A tyrosine, set next to a proline in one of the target's helices, is the landmark of this site. Around it lie leucines, tryptophans and a generous scattering of aspartates, making a surface that is greasy in some places and acidic in others. The target is a DUF4259 domain-containing protein from Myxococcota, and the binder is an 85-residue helical minibinder.

Target sequence: MGVWGDLPWDNDYALDFAADALGSMVQRVHERLAASRRETDAADLCAAVACCDLFVRLAPYWDPDSFEEDFTLAEQVLRGALEEKKRDGERYSYEQRLLACLETYRTTDPLLLGGVPSALGVTAP

Starting binder: SRRVAELVAEAQRKAEELRRLLSTSSSPELFLFLVHRARLRRKMEEGARKGDVAALEKVVAKLDDLFRRGEKAVEIVRAQERAAQ

Modelled complex:
């Protein structure tokens, strides 16, 4: 375990904690996305869409081994939710924004982006 | 264990190379690379404990990829710093 500077993250102790905390969140989202392969009712759909939001926000920390699978699942959930809301006359701009974030990730490495994609409505500083 | 020991040493060397690359910039945006490095170090430790050669080979490959992405990230940060002058 090393310390190499004075900044909060210049040590293995802080980084081990961050890896643990973020890894746990990624794992929980991955498990929920994997479970979404089944047909969803309305309550399950709300949770699945929220899970896609978390995927977008956590993508920079994602394990490369599962990124493509989980991206595909998130895209499928969002497109399904969007089509259902279109049929039902409900608002779907949130699902559209999340899909736009996924499209950003097709062309930009999440690790290099430096933040959540602008399509989610997060303002740059 | 001979092959395991070789892969562990290689992974440790690559992880240190990455840390040194990222230390050339004090930008907090590079924090994410250090988090991924820590995750890969823990995967290395688990692979070594299990004697899992395939897992260790994968860790080494991921460290190489992370290093190349880190080089790109450092260049982006430096370009931003130049633009701010």

The binder's second helix makes most of the contact, running past the target's Pro60, Tyr61 and Leu111 on one side and Asp12, Leu15 and Asp16 on the other. Its first and third helices touch the edges. All structures and binding effects here are computed predictions, and none has been measured.

We begin with L32M+R41F, and as a result predicted affinity holds. On the binder's second helix, Met32 lies against the target's Pro60, Tyr61 and Leu111 just as the leucine did, one flexible hydrophobe standing in for another. Phe41 gives up the arginine's salt bridges to target Asp12 and Asp16, and binder Arg37 loses Asp12 too, with no evident net cost. The starting design remains the running best.

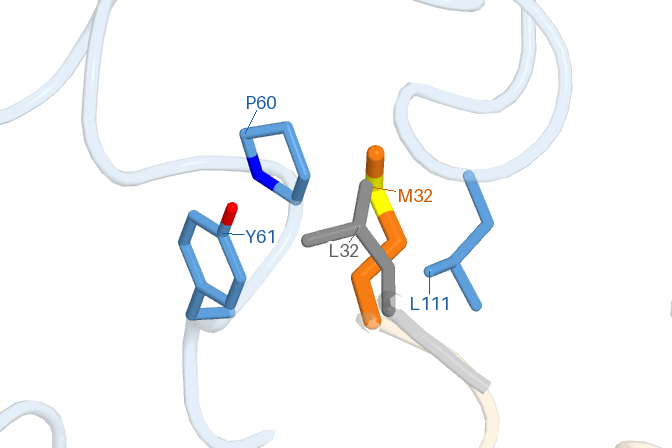
L32M beside the target's Pro60, Tyr61 and Leu111, with the old side chain in gray, the new one in orange and target residues in blue. Only one of the repeated predictions is pictured each time, with dashes for its possible hydrogen bonds; the text counts only contacts that most of the models share.

Here's the takeaway for R42S: modelled binding holds steady. Arg42, on the same binder helix, hydrogen-bonds to the backbone of target Asp16 and pairs with Asp20. Serine is too short to keep either contact. Exposed salt bridges compete with water, which may be why this one seems dispensable. The swap is dropped.

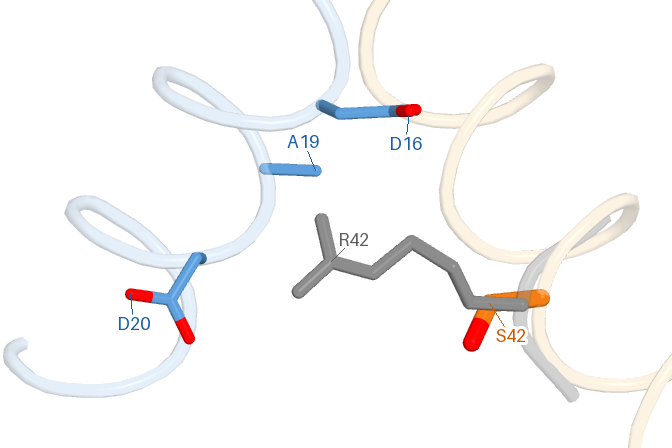
R42S with the target's Asp16, Ala19 and Asp20.

Carrying R39N, the binder is expected to attach about as firmly as before. Its Arg39 reaches the backbone of target Tyr61, whereas the shorter asparagine only grazes target Ala19. Binder Arg41 also lets go of Asp12, and Arg42 of the Asp16 backbone. The contacts don't explain why these losses matter so little, and we keep the arginine.

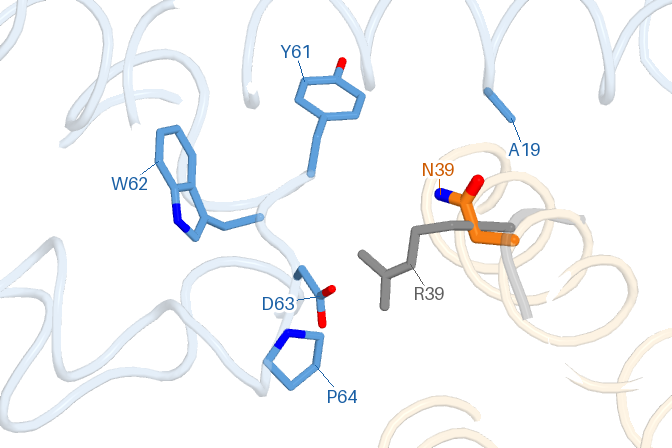
R39N among the target's Ala19, Tyr61, Trp62, Asp63 and Pro64.

Consider R19F. Relative to the running best, predicted affinity is neither raised nor lowered. On the binder's first helix, the phenylalanine rests on target Trp4 as the arginine did, and either side chain is a reasonable partner for an indole ring. Elsewhere, binder Phe31 slips off target Leu15 and Ala18, Arg37 loses Asp12, and Arg42 settles against Asp20. Nothing carries forward.

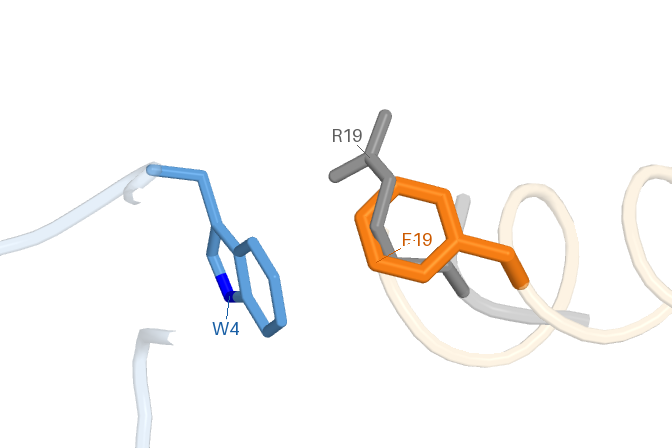
R19F next to the target's Trp4.

With R69W, computed affinity again holds. Arg69, on the binder's third helix, pairs with target Asp109 and leans on Leu111. Tryptophan forfeits the charge pair but covers Asp109, Leu111 and Leu112, while binder Lys72 loses Leu112 and Lys62 loses Asp65. Added nonpolar contact may simply offset the lost electrostatics, and the running best stands.

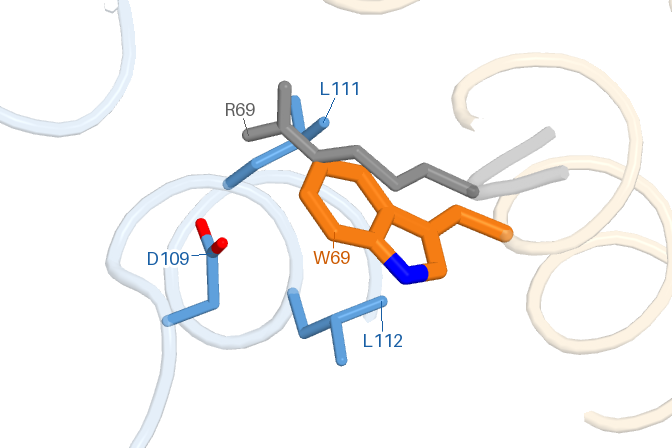
R69W with the target's Asp109, Leu111 and Leu112.

The takeaway for R41N+K43R is that predicted binding stays level. Binder Arg43 preserves the lysine's salt bridge to target Asp63, as one would expect of a like-for-like charge. Asn41 has no lasting hold on Asp12 or Asp16. Two quite different replacements for Arg41 have now been tolerated, though each came with a second swap. Neither swap from this round is kept.

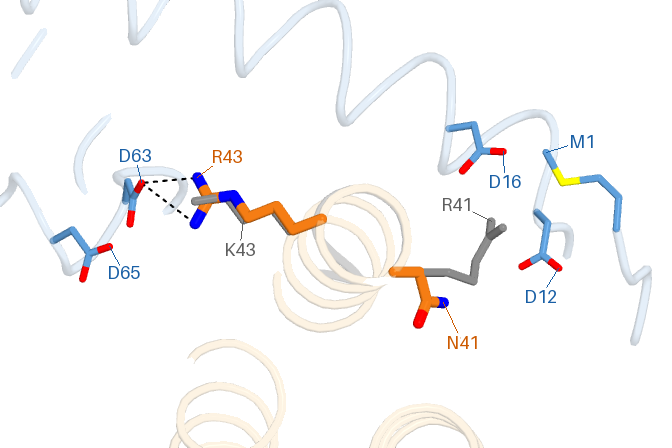
R41N+K43R near the target's Met1, Asp12, Asp16, Asp63 and Asp65.

Carrying A38L+R39Q, the binder should attach with much the same firmness, according to the prediction. In the middle of its second helix, Leu38 keeps the alanine's contact with target Leu15 and extends to Asp16. Gln39 turns from the backbone of target Tyr61 to that of Ala19. There seems to be room for a larger residue at 38, but the pair brings no gain and is set aside.

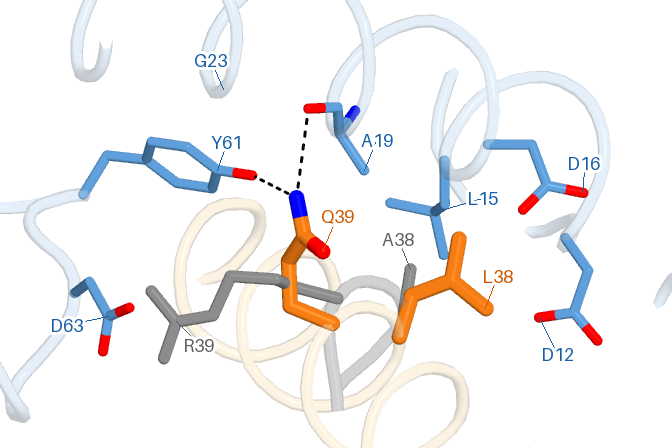
A38L+R39Q with target residues including Leu15, Asp16, Ala19 and Tyr61.

Now consider L34K, which leaves modelled affinity about where it was. Binder Leu34 touches the target's Trp4 and Leu15. Lysine retains only Leu15, and binder Phe31 loses Ala18. Presumably the lysine's hydrocarbon stem does part of the leucine's job while its charge stays in water. Leucine remains in the running best.

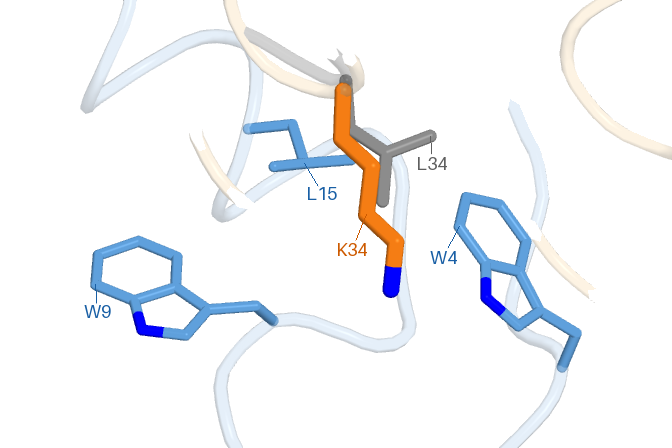
L34K beside the target's Trp4, Trp9 and Leu15.

After K43Y+K58H, predicted affinity is essentially unchanged. Binder Tyr43 merely brushes target Asp63, where the lysine made a salt bridge. On the third helix, His58 lies against target Asp65 and hydrogen-bonds to it, where Lys58 had no stable partner. A loss and a gain along the same acidic loop may cancel, and both swaps are left behind.

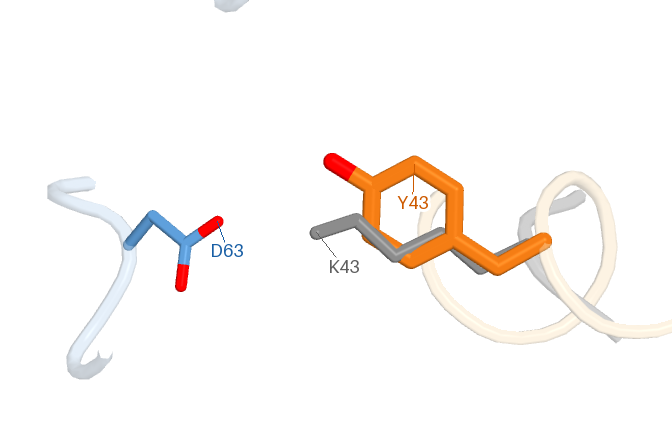
K43Y next to the target's Asp63.

Here's the takeaway for E29R+K62R: predicted binding plainly improves. Glu29, early in the binder's second helix, had no steady partner, but Arg29 hydrogen-bonds to the backbone of target Leu112. On the third helix, Arg62 keeps the lysine's salt bridge to target Asp65, gives up Asp63 and lies against Pro64. Replacing an acid with a base should suit so acidic a target, and arginine's flat guanidinium can rest on a proline ring. Since the swaps arrive together, neither can claim the credit alone. Both enter the new running best, in which some neighbouring contacts also shift.

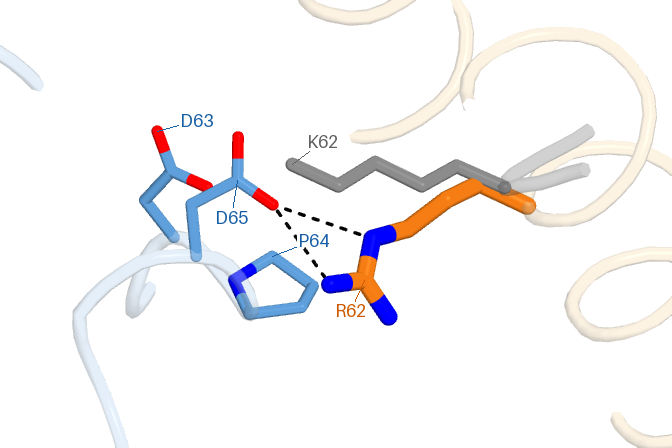
K62R with the target's Asp63, Pro64 and Asp65.

Carrying R39K, this updated binder is predicted to attach with equal firmness. Its Arg39 now hydrogen-bonds to the backbones of target Tyr61 and Trp62 and touches Asp63. Lysine keeps the positive charge but only the Tyr61 bond, so the arginine's extra reach appears to add little. We stay with Arg39.

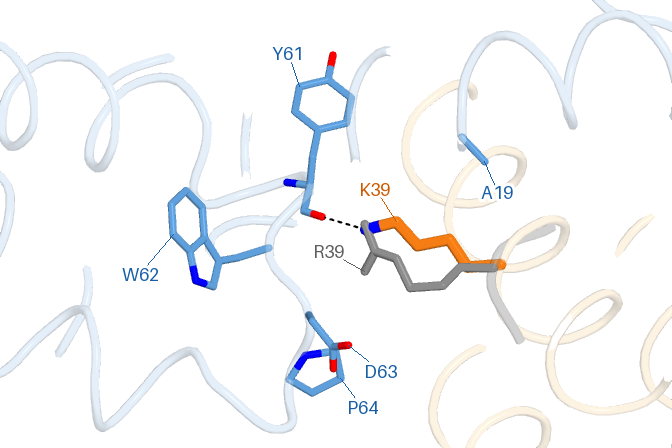
R39K among the target's Ala19, Tyr61, Trp62, Asp63 and Pro64.

Consider H36F+R41L. Against the running best, predicted affinity is sharply lowered. Binder His36 hydrogen-bonds to the backbone of target Pro60 while nestling against Tyr61 and Leu111. Phenylalanine cannot make that bond, and it leaves Tyr61 to sit on Pro64 and Leu111. Leu41 loses the salt bridge to target Asp12, and binder Phe31, Arg42 and Lys43 also shed contacts.

Because earlier replacements of Arg41 were tolerated, suspicion falls on position 36, where a backbone carbonyl may be left covered and unpartnered. That is an inference, as H36F is not tested alone. Both swaps are rejected.

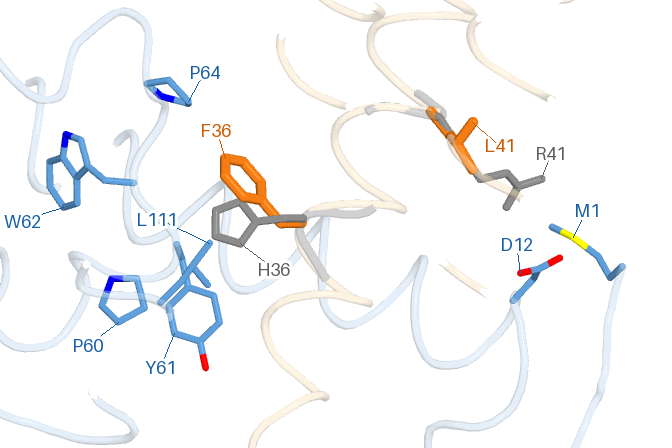
H36F+R41L with target residues including Asp12, Pro60, Tyr61, Pro64 and Leu111.

As a result of F31Y, expected affinity hardly moves. Binder Phe31 sits in a nonpolar patch formed by the target's Trp9, Leu15 and Ala18. Tyrosine keeps only Trp9, perhaps because its hydroxyl prefers a wetter position. An aromatic ring against the tryptophan may be enough here, and the phenylalanine stays.

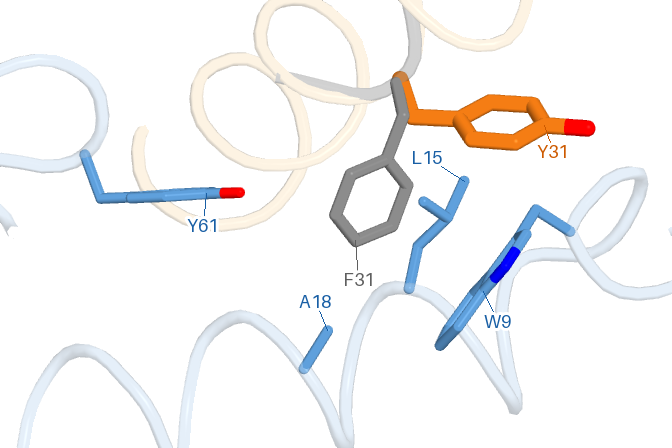
F31Y with the target's Trp9, Leu15, Ala18 and Tyr61.

For R19E+A73L, the takeaway is no real change in modelled binding. Glu19 abandons the first helix's contact with target Trp4. On the binder's third helix, Leu73 makes proper contact with target Leu112, which alanine scarcely reached, while Lys58 loses a salt bridge to Asp65. These peripheral changes may offset each other or may each be small. The pair is not retained.

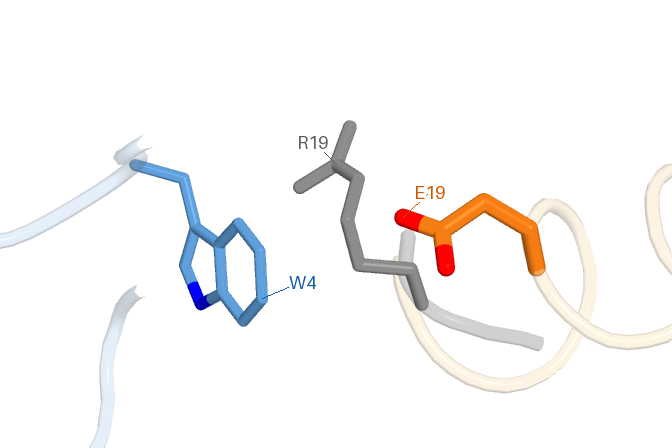
R19E next to the target's Trp4.

Carrying R42Y, the binder is predicted to hold on about as firmly. Its Arg42 rests on target Asp16 and pairs with Asp20, and tyrosine keeps neither contact. This agrees with the serine result: a small or an aromatic side chain is accepted here when nothing else changes. The running best is unaltered.

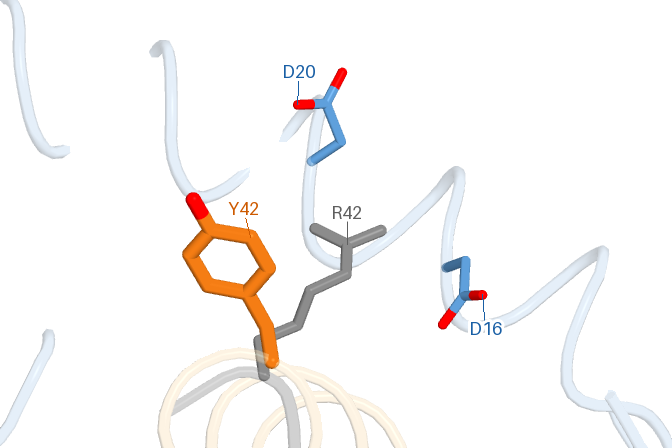
R42Y beside the target's Asp16 and Asp20.

Next consider R39W+R42N, which plainly lowers predicted affinity. Binder Trp39 lies against target Ala19 and Asp63 but loses the backbone bonds to Tyr61 and Trp62. Asn42 loses the Asp20 salt bridge and only skims Asp16. Each arginine has been replaced before without harm, so the trouble could be tryptophan's bulk, or the removal of both positive charges at once from an acidic surface. This round cannot separate the two, and the pair is discarded.

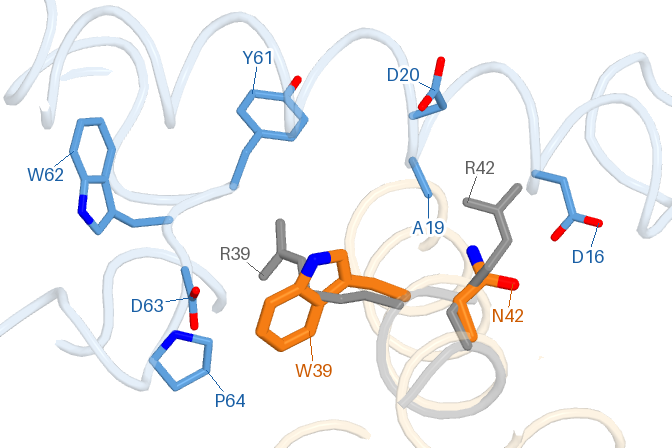
R39W+R42N with target residues including Asp16, Ala19, Asp20, Tyr61 and Asp63.

Following F33L, computed affinity holds. Binder Phe33 lies on target Leu111, which the smaller leucine only just reaches, and binder Arg42 drifts off Asp16. The ring is probably a minor contributor at the rim of this leucine patch, but with no gain from the swap it stays.

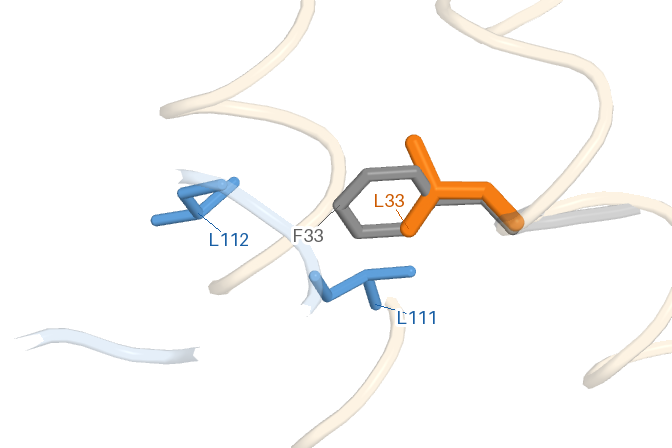
F33L near the target's Leu111 and Leu112.

Here's the takeaway for L32P: predicted binding improves greatly. In the running best, binder Leu32 touches the target's Tyr61 and Leu111. Proline leaves Leu111 and fits against Pro60 and Tyr61, and binder Phe31 and Val35 also close on Tyr61. Phe31 gives up Leu15 and Ala18, and Arg39 comes off Asp63.

Proline usually disrupts a helix, but near the helix's start, as here, it is more easily accommodated. Its compact, rigid ring may let the neighbouring side chains gather around the tyrosine. That would fit the earlier lack of gain with long, flexible methionine. The swap is kept.

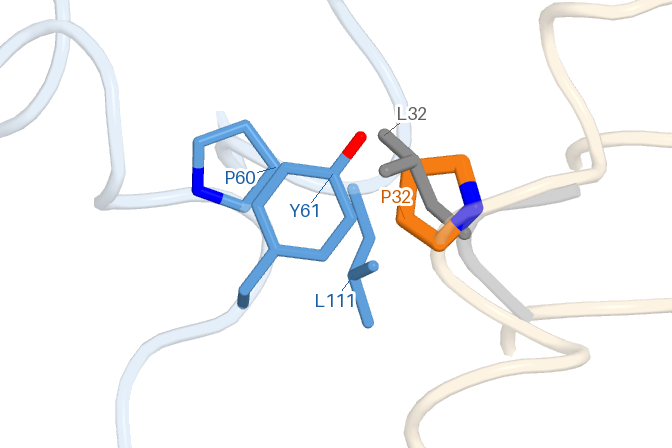
L32P with the target's Pro60, Tyr61 and Leu111.

The best design overall therefore carries E29R+L32P+K62R. It is predicted to bind far better than the start, and its interface is modelled with confidence.

Final binder: SRRVAELVAEAQRKAEELRRLLSTSSSPRLFPFLVHRARLRRKMEEGARKGDVAALEKVVARLDDLFRRGEKAVEIVRAQERAAQ

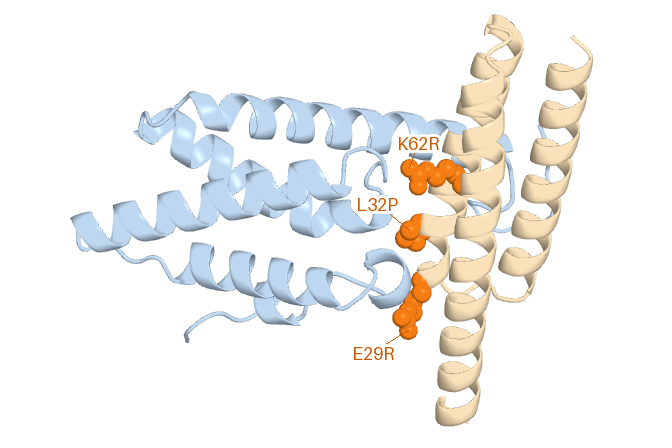
The whole final complex, with the target in pale blue, the binder in pale orange and side chains that differ from the start as orange spheres.

What the predictions favor is a close fit around the target's Pro60 and Tyr61. On the binder, that means proline at 32, flanked by an aromatic at 31 and the small hydrophobic Val35, with His36 hydrogen-bonding to the Pro60 backbone. They also favor arginines at 29 and 62, as a pair, one reaching the target's Leu112 backbone and the other its Pro64 and Asp65.

The remaining contacts are more forgiving. Binder positions 19, 33, 34, 38, 41, 43 and 69 all accept substitutions, some only tested in pairs, with little predicted change, and extra hydrophobic bulk at the edges brings no clear gain. Position 39 does well with a basic or amide side chain, and 42 can vary on its own. The changes to avoid are those that came with predicted losses: trading His36 for a ring that cannot hydrogen-bond, seen alongside R41L, and putting tryptophan at 39 while also removing the charge at 42.